The target is a fimbrial biogenesis chaperone from Salmonella enterica, possibly one domain of it: MDVADKVSWSVSGKTITATNPTPFYMNTSQASFNGKKLKMDKSYIPPFSDEKYPLPGNEIKGTVTWSVIGDYGETREKTFSVK
The starting antibody, heavy then light chain, each numbered sequentially from its first residue: VH: QVQLVQSGAEVKKPGASVKLSCKASGYTFTDYLIHWVRQAPGQSLEWLGWINPGAGGAQYSQKFQDRVTITRDTSARTSYMELSSLRSGDTAVYFCARADYKRRKPILDYWGKGTLVTVSS VL: DIQMTQSPDSLAVSLGERATINCKSSQSLYLPGKKNALLAWYQQKPGQPPKVLIYWTSKRASGVPDRFSASGSGTDFTLTISSLQAADVAVYYCHQQLSVPETFGQGTKVEIK

Modelled complex:
């Protein structure tokens, strides 16, 4: 069971937001929405918080693909469907 | 004073949909998750999902993901839960509850009184 | 899904005596680097919504009397009422928030003997 699965992504207006309801930092190497990279000023999503990024392009539905960095430097790819 | 005021009881036939409301007051609506949890008569609590009212993002129990939609209206400080394709097993009291996750207390600290939904043929 | 199994299903205890409720998860709730699991206990009286008693395995919520205590780790968790009072007659639920879906135990009904 991977706690990164608790992260939810959503689009509102011109913003795409990650919600992290867990006690862990989600260390991220990259994220994209429908193949377009997010501009990420931080390489992490803090515990018990949400992080906002500019929406890339005009689509409001689609798939987020993001890379979580584990404690030993390993990368896990996660996807989330924004309805 | 924190309050979650839920809509009134509903009686529905199998196959119908129901949309329940949960109006929040006494706190900053967008700073807390709203969870939806149901309880069939004489049974345990069953988690349906949560919404982040600030961001609009939600997460659902996979059991319900095809039939449940949780939404919010930030100007009305109200969360909604819609359950479609109702069946007799959906008869339950449906609660909303807030979670103070940003203060590292991800507990359901205030609950609405619940809305009874009865599904009968 | 992580199943939460409580024992016993019901419990009758004399006023002033100790009540002990156990909760077991089907998978470990261990959180690396954290002292406690995301495990909470709720009290529910008839016709009322649940009320939180304990969060983070062992922390009492505001206004909860100190006769309520809780502990546990991994898969095994315990709620204790050190001296049962009439106001403690209720159903008690454990709740885990580690996974999707979040899950509750089946409940333990506590009654006066």
């Amino acid at each position: 069971m991977d706690v990164a699965d608790k992260v939810s992504w959503s689009v509102s207006g011109k913003t795409i937001t990650a919600t992290n309801p867990t006690p862990f930092y989600m260390n991220t190497s990259q994220a994209s929405f429908n193949g377009k990279k997010l501009k990420m000023d931080k390489s992490y999503i803090p515990p018990f918080s949400d992080e906002k990024y500019p929406l890339p392009g005009n689509e409001i539905k689609g798939t987020v693909t993001w890379s979580v960095i584990g404690d030993y430097g390993e990368t896990r790819e996660k996807t989330f469907s924004v309805k | 004073q924190v309050q979650l005021v839920q809509s009134g009881a509903e009686v529905k036939k199998p196959g119908a949909s129901v949309k329940l409301s949960c109006k929040a007051s006494g706190y900053t609506f967008t700073d807390y998750l709203i969870h939806w949890v149901r309880q069939a008569p004489g049974q345990s609590l069953e988690w349906l999902g949560w919404i982040n009212p600030g961001a609009g993002g939600a997460q659902y129990s996979q059991k319900f993901q095809d039939r449940v939609t949780i939404t919010r209206d930030t100007s009305a400080r109200t969360s909604y839960m819609e359950l479609s394709s109702l069946r007799s097993g959906d008869t339950a009291v449906y609660f909303c509850a807030r979670a103070d996750y940003k203060r590292r207390k991800p507990i359901l600290d205030y609950w609405g009184k619940g809305t009874l939904v009865t599904v009968s043929s | 899904d992580i199943q939460m199994t409580q024992s016993p299903d019901s419990l009758a205890v004399s006023l002033g005596e100790r009540a002990t409720i156990n909760c077991k998860s089907s998978q470990s709730l261990y959180l690396p680097g954290k002292k406690n699991a995301l495990l909470a206990w709720y009290q529910q009286k008839p016709g009322q919504p649940p009320k939180v008693l304990i969060y983070w395995t062992s922390k009492r919520a505001s206004g909860v009397p100190d006769r309520f205590s809780a502990s546990g780790s991994g898969t095994d968790f315990t709620l204790t009422i050190s001296s049962l009072q009439a106001a403690d007659v209720a159903v008690y639920y454990c709740h885990q928030q580690l996974s999707v879906p979040e899950t509750f135990g089946q409940g333990t009904k506590v009654e006066i003997k």
Every structure and every outcome described here is computed, not measured: these are predictions from a structural model, likely but not verified by experiment.

Q: What do heavy Y101V and light P32W do to the starting design, which serves as the first baseline?

A: The variant ranks far worse, so the baseline stays. Heavy Y101, in CDR-H3, rests against target T19, P21, F48 and S49 and hydrogen-bonds to D50. Light P32, in CDR-L1, only grazes F24. With both substitutions the model finds no reliable placement for either new side chain. Valine has no aromatic ring and no polar group to offer D50, which probably matters, though the pair is not separated.

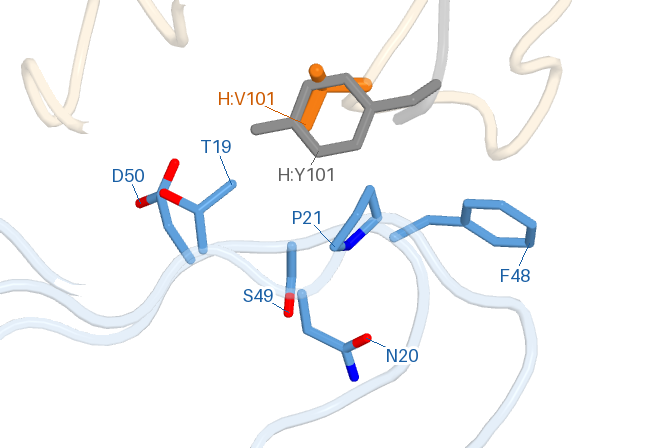
Heavy Y101V laid onto the earlier pose, with the old side chain gray, the new one orange and target T19, N20, P21, F48, S49 and D50 blue. In every panel, a dashed line is a polar contact in that particular model; the discussion ignores those that don't recur across predictions.

Q: How does the baseline respond to heavy N52D, heavy P106K and light L31V together?

A: It is predicted to bind far more weakly, and none of the three is kept. Heavy N52 in CDR-H2 hydrogen-bonds to target T19 and D50, heavy P106 in CDR-H3 sits against F48, and light L31 in CDR-L1 covers F24. None of the replacements can be placed with confidence. One likely problem is N52D, which sets a negative charge near the target's own negative D50, but the other two changes may contribute.

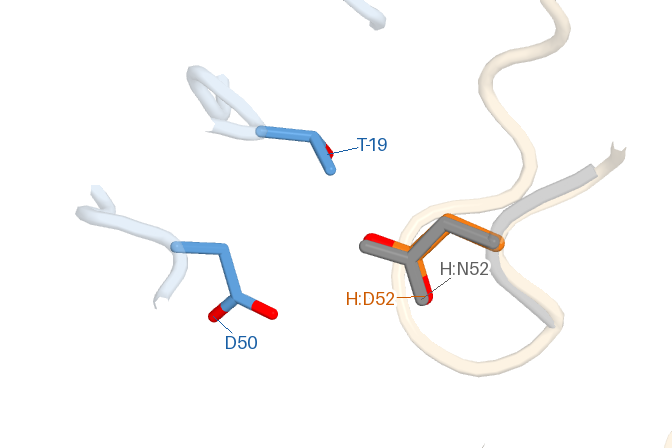
Heavy N52D laid onto the earlier pose, near target T19 and D50.

Q: And heavy Q59K, heavy Y101R and light L31D?

A: This variant underperforms the baseline in silico by a wide margin and is dropped. Heavy Q59, in CDR-H2, hydrogen-bonds to the backbone of target D5 and lies along K6; Y101 and L31 hold the contacts already described. All three new side chains lose a dependable position. A plausible factor is charge, since Q59K brings a lysine up to the target's K6, but the trial cannot single it out.

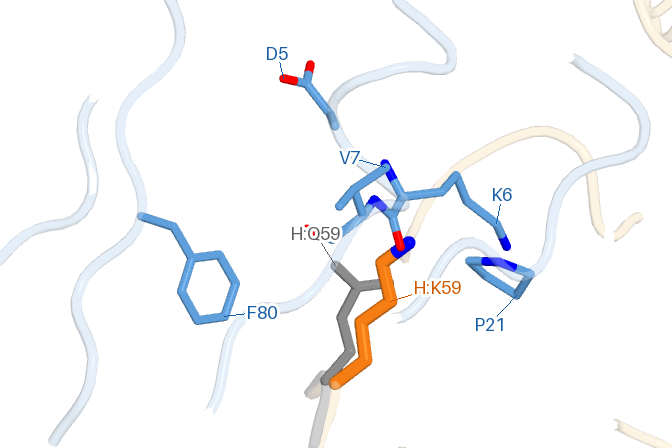
Heavy Q59K laid onto the earlier pose, near target D5, K6, V7, P21 and F80.

Q: What follows from heavy Y32F, heavy N52S and heavy R103G?

A: The variant ranks better, and all three substitutions carry forward into a new baseline. The contacts do not explain why. Y32 in CDR-H1 and R103 in CDR-H3 have no steady target contact before or after. S52 merely brushes T19 and D50, where N52 made hydrogen bonds, and light K34 no longer rests against P23. The gain belongs to the set, not to any one member.

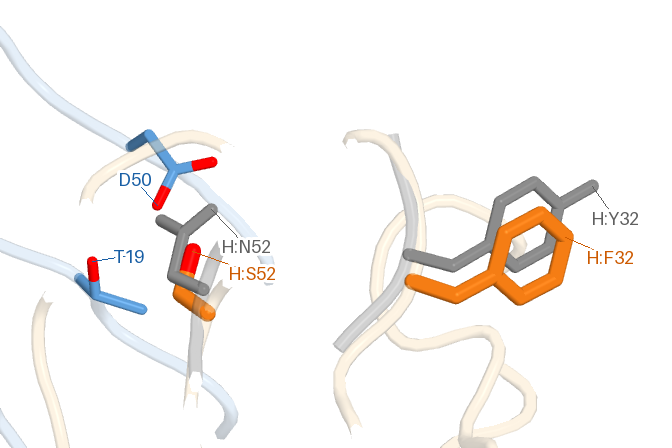
Heavy N52S and heavy Y32F, near target T19 and D50.

Q: What does heavy R104Q do on its own?

A: It is much less likely to bind, by the model, so R104 stays. This CDR-H3 residue lies against target F48, and glutamine still does. The one recorded loss is elsewhere: the backbone of light S99 gives up its hydrogen bond to K6. Glutamine lacks arginine's positive charge, which may be part of the reason, but the contacts do not account for so large a drop.

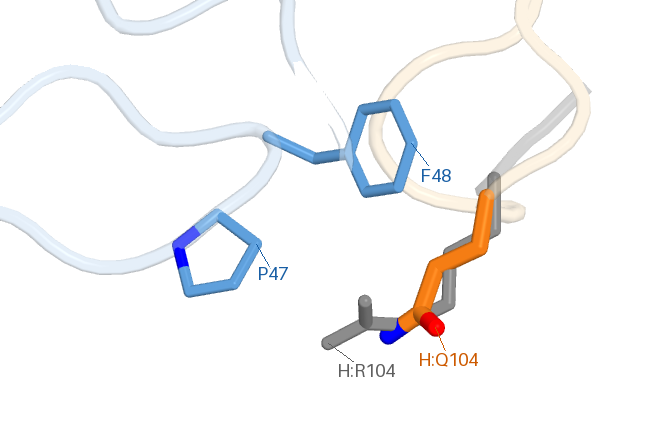
Heavy R104Q, near target P47 and F48.

Q: With serine now at heavy 52, what does S52N do?

A: It is predicted to improve binding, and N52 returns to the baseline beside F32 and G103. Asparagine regains the hydrogen bonds to target T19 and D50 and sits against T19, while heavy Y101 gains contact with T19 and S49. Its larger polar side chain probably suits this patch better than serine. That also suggests the earlier gain came from Y32F, R103G or both, rather than from N52S.

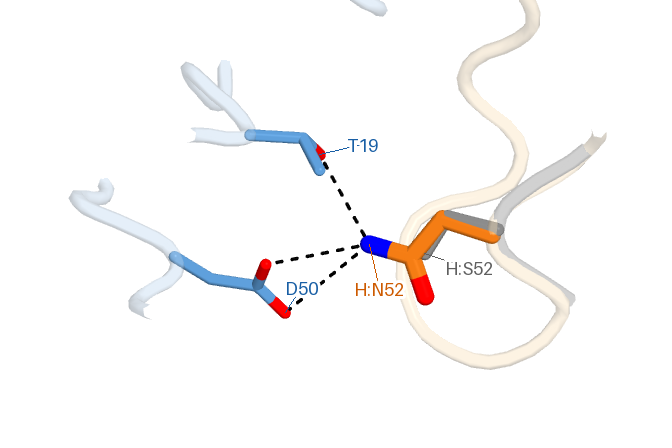
Heavy S52N, near target T19 and D50.

Q: What does the single substitution heavy G56Y do?

A: It ranks far worse, and glycine is retained. Heavy G56, in CDR-H2, just touches target S10. Tyrosine there has no trustworthy position in the model. The likely reason is size: a bulky side chain appears where there was none at all.

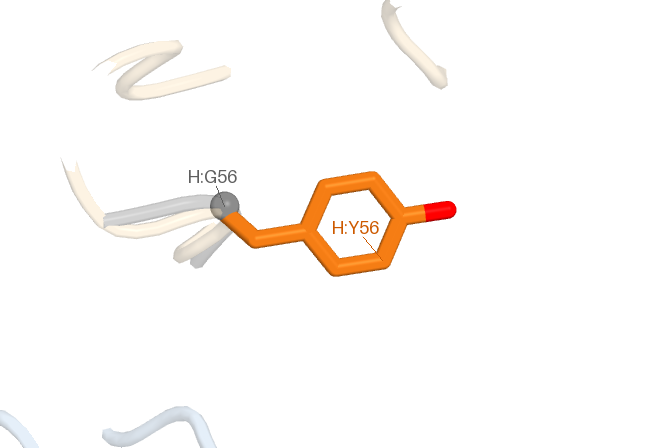
Heavy G56Y, with no target residue close enough to be drawn.

Q: What happens with light Q97L and light P101S, both in CDR-L3?

A: The variant outperforms the baseline in silico, and both changes are kept. Residue 97 hydrogen-bonds to target K6 through its backbone, so the bond survives the switch to leucine. P101 has no steady contact, and neither does S101. Elsewhere, heavy Q59 adds hydrogen bonds to the backbones of K6 and V7, and light V100 reaches D5. Those extra contacts may explain the gain, though not which substitution brings it.

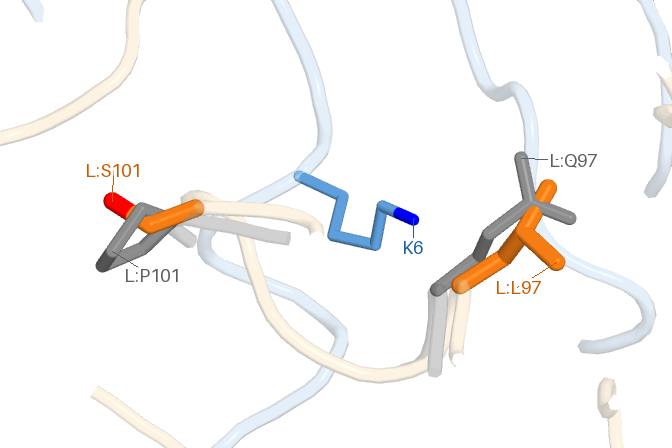
Light Q97L and light P101S, near target K6.

Q: Does heavy G56T, a smaller change than tyrosine, behave differently?

A: No, it is predicted to impair binding severely, and G56 remains. Glycine's light touch on target S10 gives way to a threonine that the model cannot place confidently. Threonine is far smaller than tyrosine, so the likely inference is that even a modest side chain is too much here.

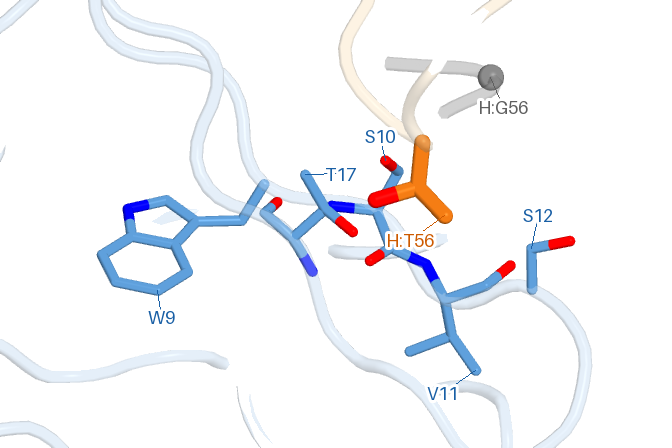
Heavy G56T laid onto the earlier pose, near target W9, S10, V11, S12 and T17.

Q: How do heavy A99L, light Y30D and light N36D fare together?

A: They rank worse, though not drastically, and the baseline is unchanged. None of these residues, one in CDR-H3 and two in CDR-L1, has a steady target contact before or after. The losses are elsewhere on the light chain: K34 drops its hydrogen bond to the backbone of P23, and E102 its salt bridge with K6. Those losses fit the weaker prediction, but the trial does not show which substitution causes them.

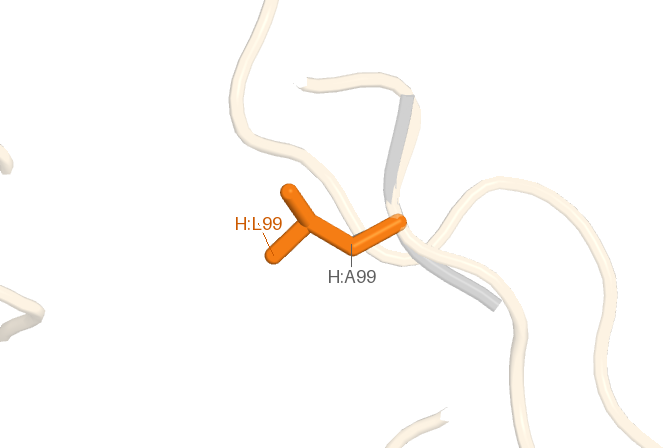
Heavy A99L, with no target residue close enough to be drawn.

Q: What about heavy R104Y, heavy P106V and light V100F?

A: The variant is much less likely to bind, by the model, and nothing is carried over. Heavy R104 and P106 both rest on target F48, while light V100 in CDR-L3 lies against D5 and K6. All three replacements lack a confident placement. R104Y again removes a positive charge, as R104Q did alone, so it is a reasonable suspect; the other two remain unresolved.

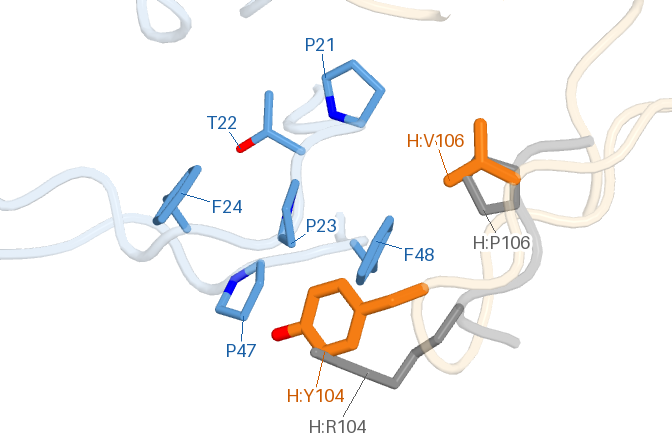
Heavy R104Y and heavy P106V laid onto the earlier pose, near target P21, T22, P23, F24, P47 and F48.

Q: And heavy A58T, light L31W and light V100W?

A: Predicted binding is far weaker, so the baseline holds. Heavy A58, in CDR-H2, hydrogen-bonds to target S8 through its backbone; light L31 covers F24, and light V100 touches D5 and K6. After the substitutions, no new side chain has a reliable position. All three are larger than what they replace, so crowding is a fair guess, with no way to apportion it.

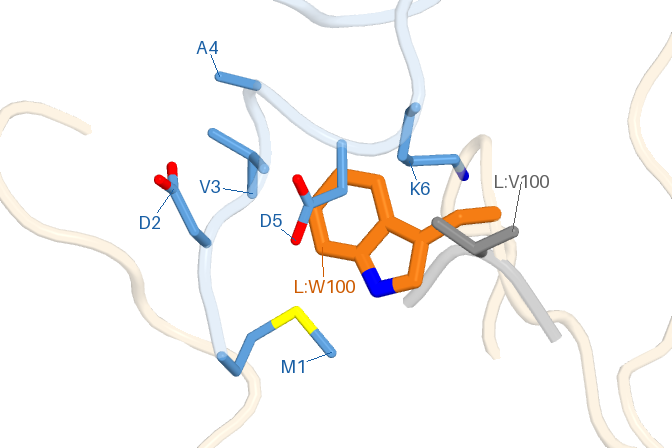
Light V100W laid onto the earlier pose, near target M1, D2, V3, A4, D5 and K6.

Q: Heavy A99L and light N36D return, now with heavy I107G. What is the result?

A: This variant ranks better, and all three substitutions join the baseline. None of the changed residues has a steady target contact. Heavy Y101 shifts, now resting against D50 as well as hydrogen-bonding to it but losing T19, while heavy P106 leaves F48. That mixed exchange does not explain the improvement. A99L and N36D are evidently tolerated in this company, which casts some suspicion on the earlier Y30D, although I107G could also be compensating.

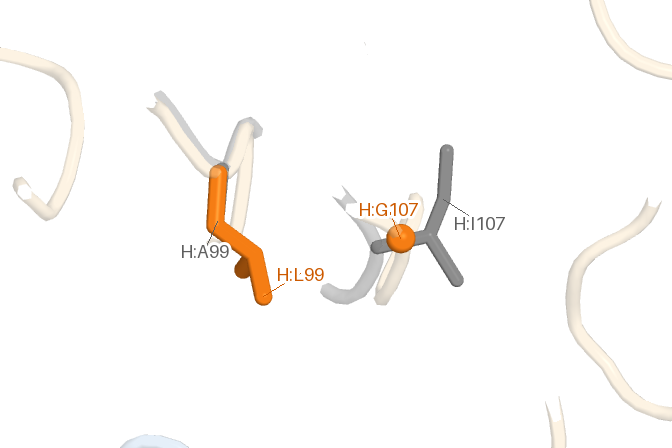
Heavy A99L and heavy I107G, with no target residue close enough to be drawn.

Q: What do heavy L33Q and heavy Y101A do?

A: They underperform the baseline in silico by a large margin, and neither is adopted. L33, in CDR-H1, only skims target T19 and P21. Y101 rests against F48, S49 and D50 and hydrogen-bonds to D50. Neither replacement is placed confidently. Alanine, like valine and arginine before it, lacks the aromatic ring, a likely contributor even though Y101 is never changed alone.

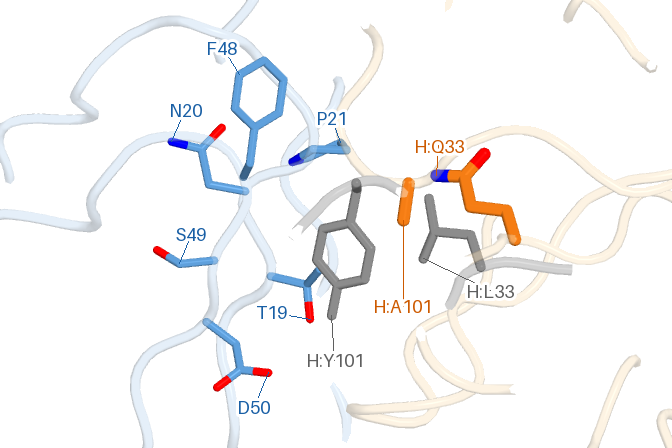
Heavy Y101A and heavy L33Q, near target T19, N20, P21, F48, S49 and D50.

Q: Is heavy G56S, with one of the smallest side chains, any different?

A: It still ranks worse, though by less than tyrosine or threonine, and glycine stays. Serine can be placed, grazing target S10 and V11, but heavy Y101 loses its packing against D50. The likely reading is that any side chain here is unwelcome, and a small one less so.

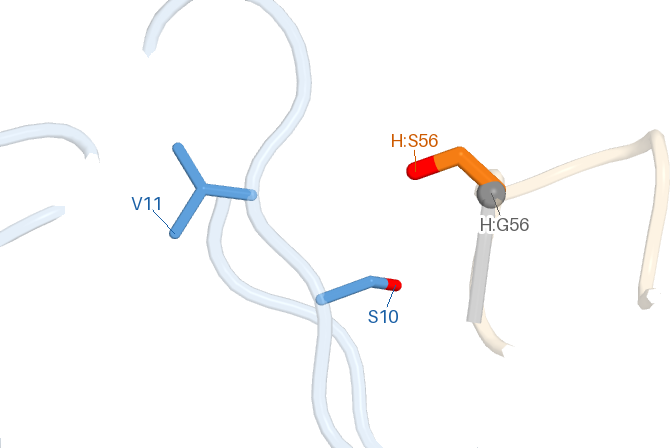
Heavy G56S, near target S10 and V11.

Q: What happens with heavy G57R, heavy R104N and light V100L?

A: The variant is predicted to bind far more weakly and is set aside. Heavy G57, in CDR-H2, hydrogen-bonds to target S10 through its backbone; R104 lies on F48, and V100 on D5 and K6. None of the new residues has a dependable pose. R104N takes away the positive charge once more, a probable contributor, but the three effects stay entangled.

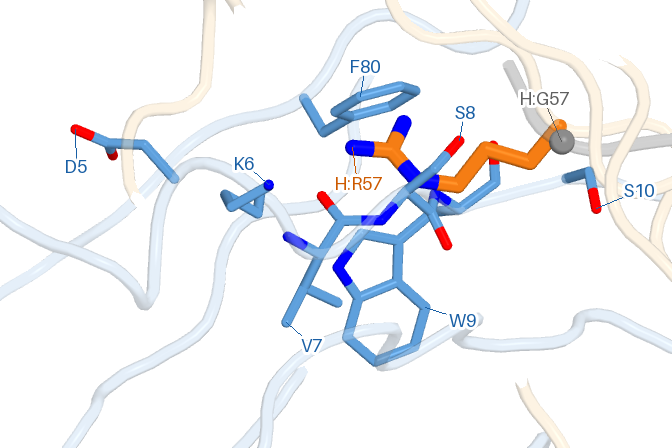
Heavy G57R laid onto the earlier pose, near target D5, K6, V7, S8, W9, S10 and F80.

Q: What does heavy G57E do alone?

A: It ranks far worse, so G57 is kept. The model has no confident position for the glutamate, and the glycine's backbone hydrogen bond to target S10 can no longer be relied on. Since glutamate is long as well as charged, added bulk is a likely cause.

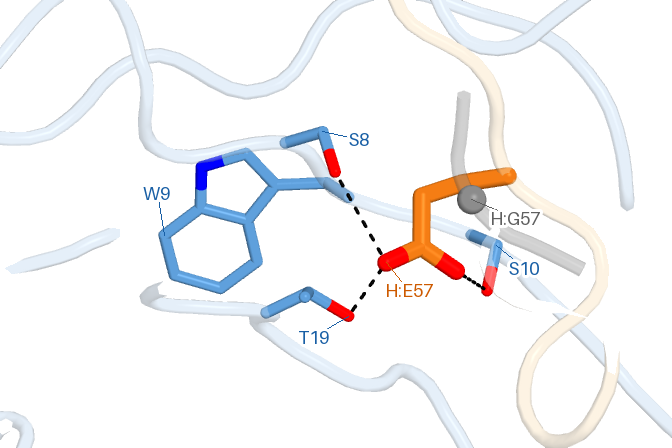
Heavy G57E, near target S8, W9, S10 and T19.

Q: And heavy K102N with heavy R104W?

A: The pair is predicted to impair binding severely, and the baseline stands. Heavy K102, in CDR-H3, forms a salt bridge with target D50, and R104 sits on F48. Neither replacement is confidently placed. Both substitutions remove a positive charge, and uncharged asparagine cannot form that salt bridge, which probably hurts.

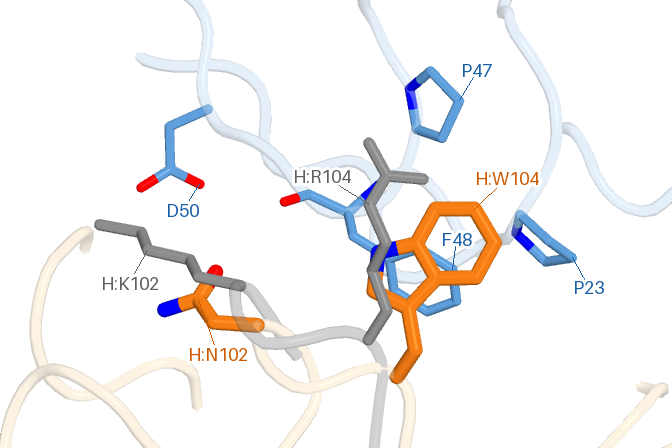
Heavy R104W and heavy K102N, near target P23, P47, F48 and D50.

The overall best is therefore the variant that added heavy A99L, heavy I107G and light N36D. It also carries heavy Y32F and R103G and light Q97L and P101S, with N52 as at the start, and it ranks far better than the starting design: VH: QVQLVQSGAEVKKPGASVKLSCKASGYTFTDFLIHWVRQAPGQSLEWLGWINPGAGGAQYSQKFQDRVTITRDTSARTSYMELSSLRSGDTAVYFCARLDYKGRKPGLDYWGKGTLVTVSS VL: DIQMTQSPDSLAVSLGERATINCKSSQSLYLPGKKDALLAWYQQKPGQPPKVLIYWTSKRASGVPDRFSASGSGTDFTLTISSLQAADVAVYYCHQLLSVSETFGQGTKVEIK

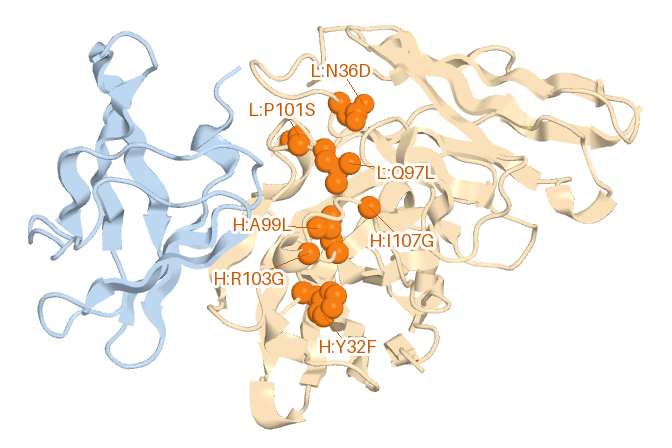
The whole final complex, target pale blue and binder pale orange, with side chains that differ from the start as orange spheres.

What does this target want from a binder? The predictions favor a heavy chain that meets F48 and D50 with an aromatic, hydrogen-bonding Y101 and a positive K102, though both were changed only in company. They favor arginine at 104, where glutamine alone fails and every other replacement sits in a failing set. At heavy 52, asparagine is favored over serine, and aspartate looks risky beside D50. Heavy 56 and 57 are best left as glycine: every side chain tried at 56 ranks worse, as does glutamate at 57. On the light chain, the modelled contacts favor greasy L31 and L38 and a positive K34 around P23 and F24, the backbones of L97 and S99 on K6, and a negative E102 pairing with K6. Substitutions at L31 and V100 appear only in failing groups, so caution there is sensible but unproven. The gains come mostly from residues with little or no direct target contact, and the contacts leave much of that unexplained.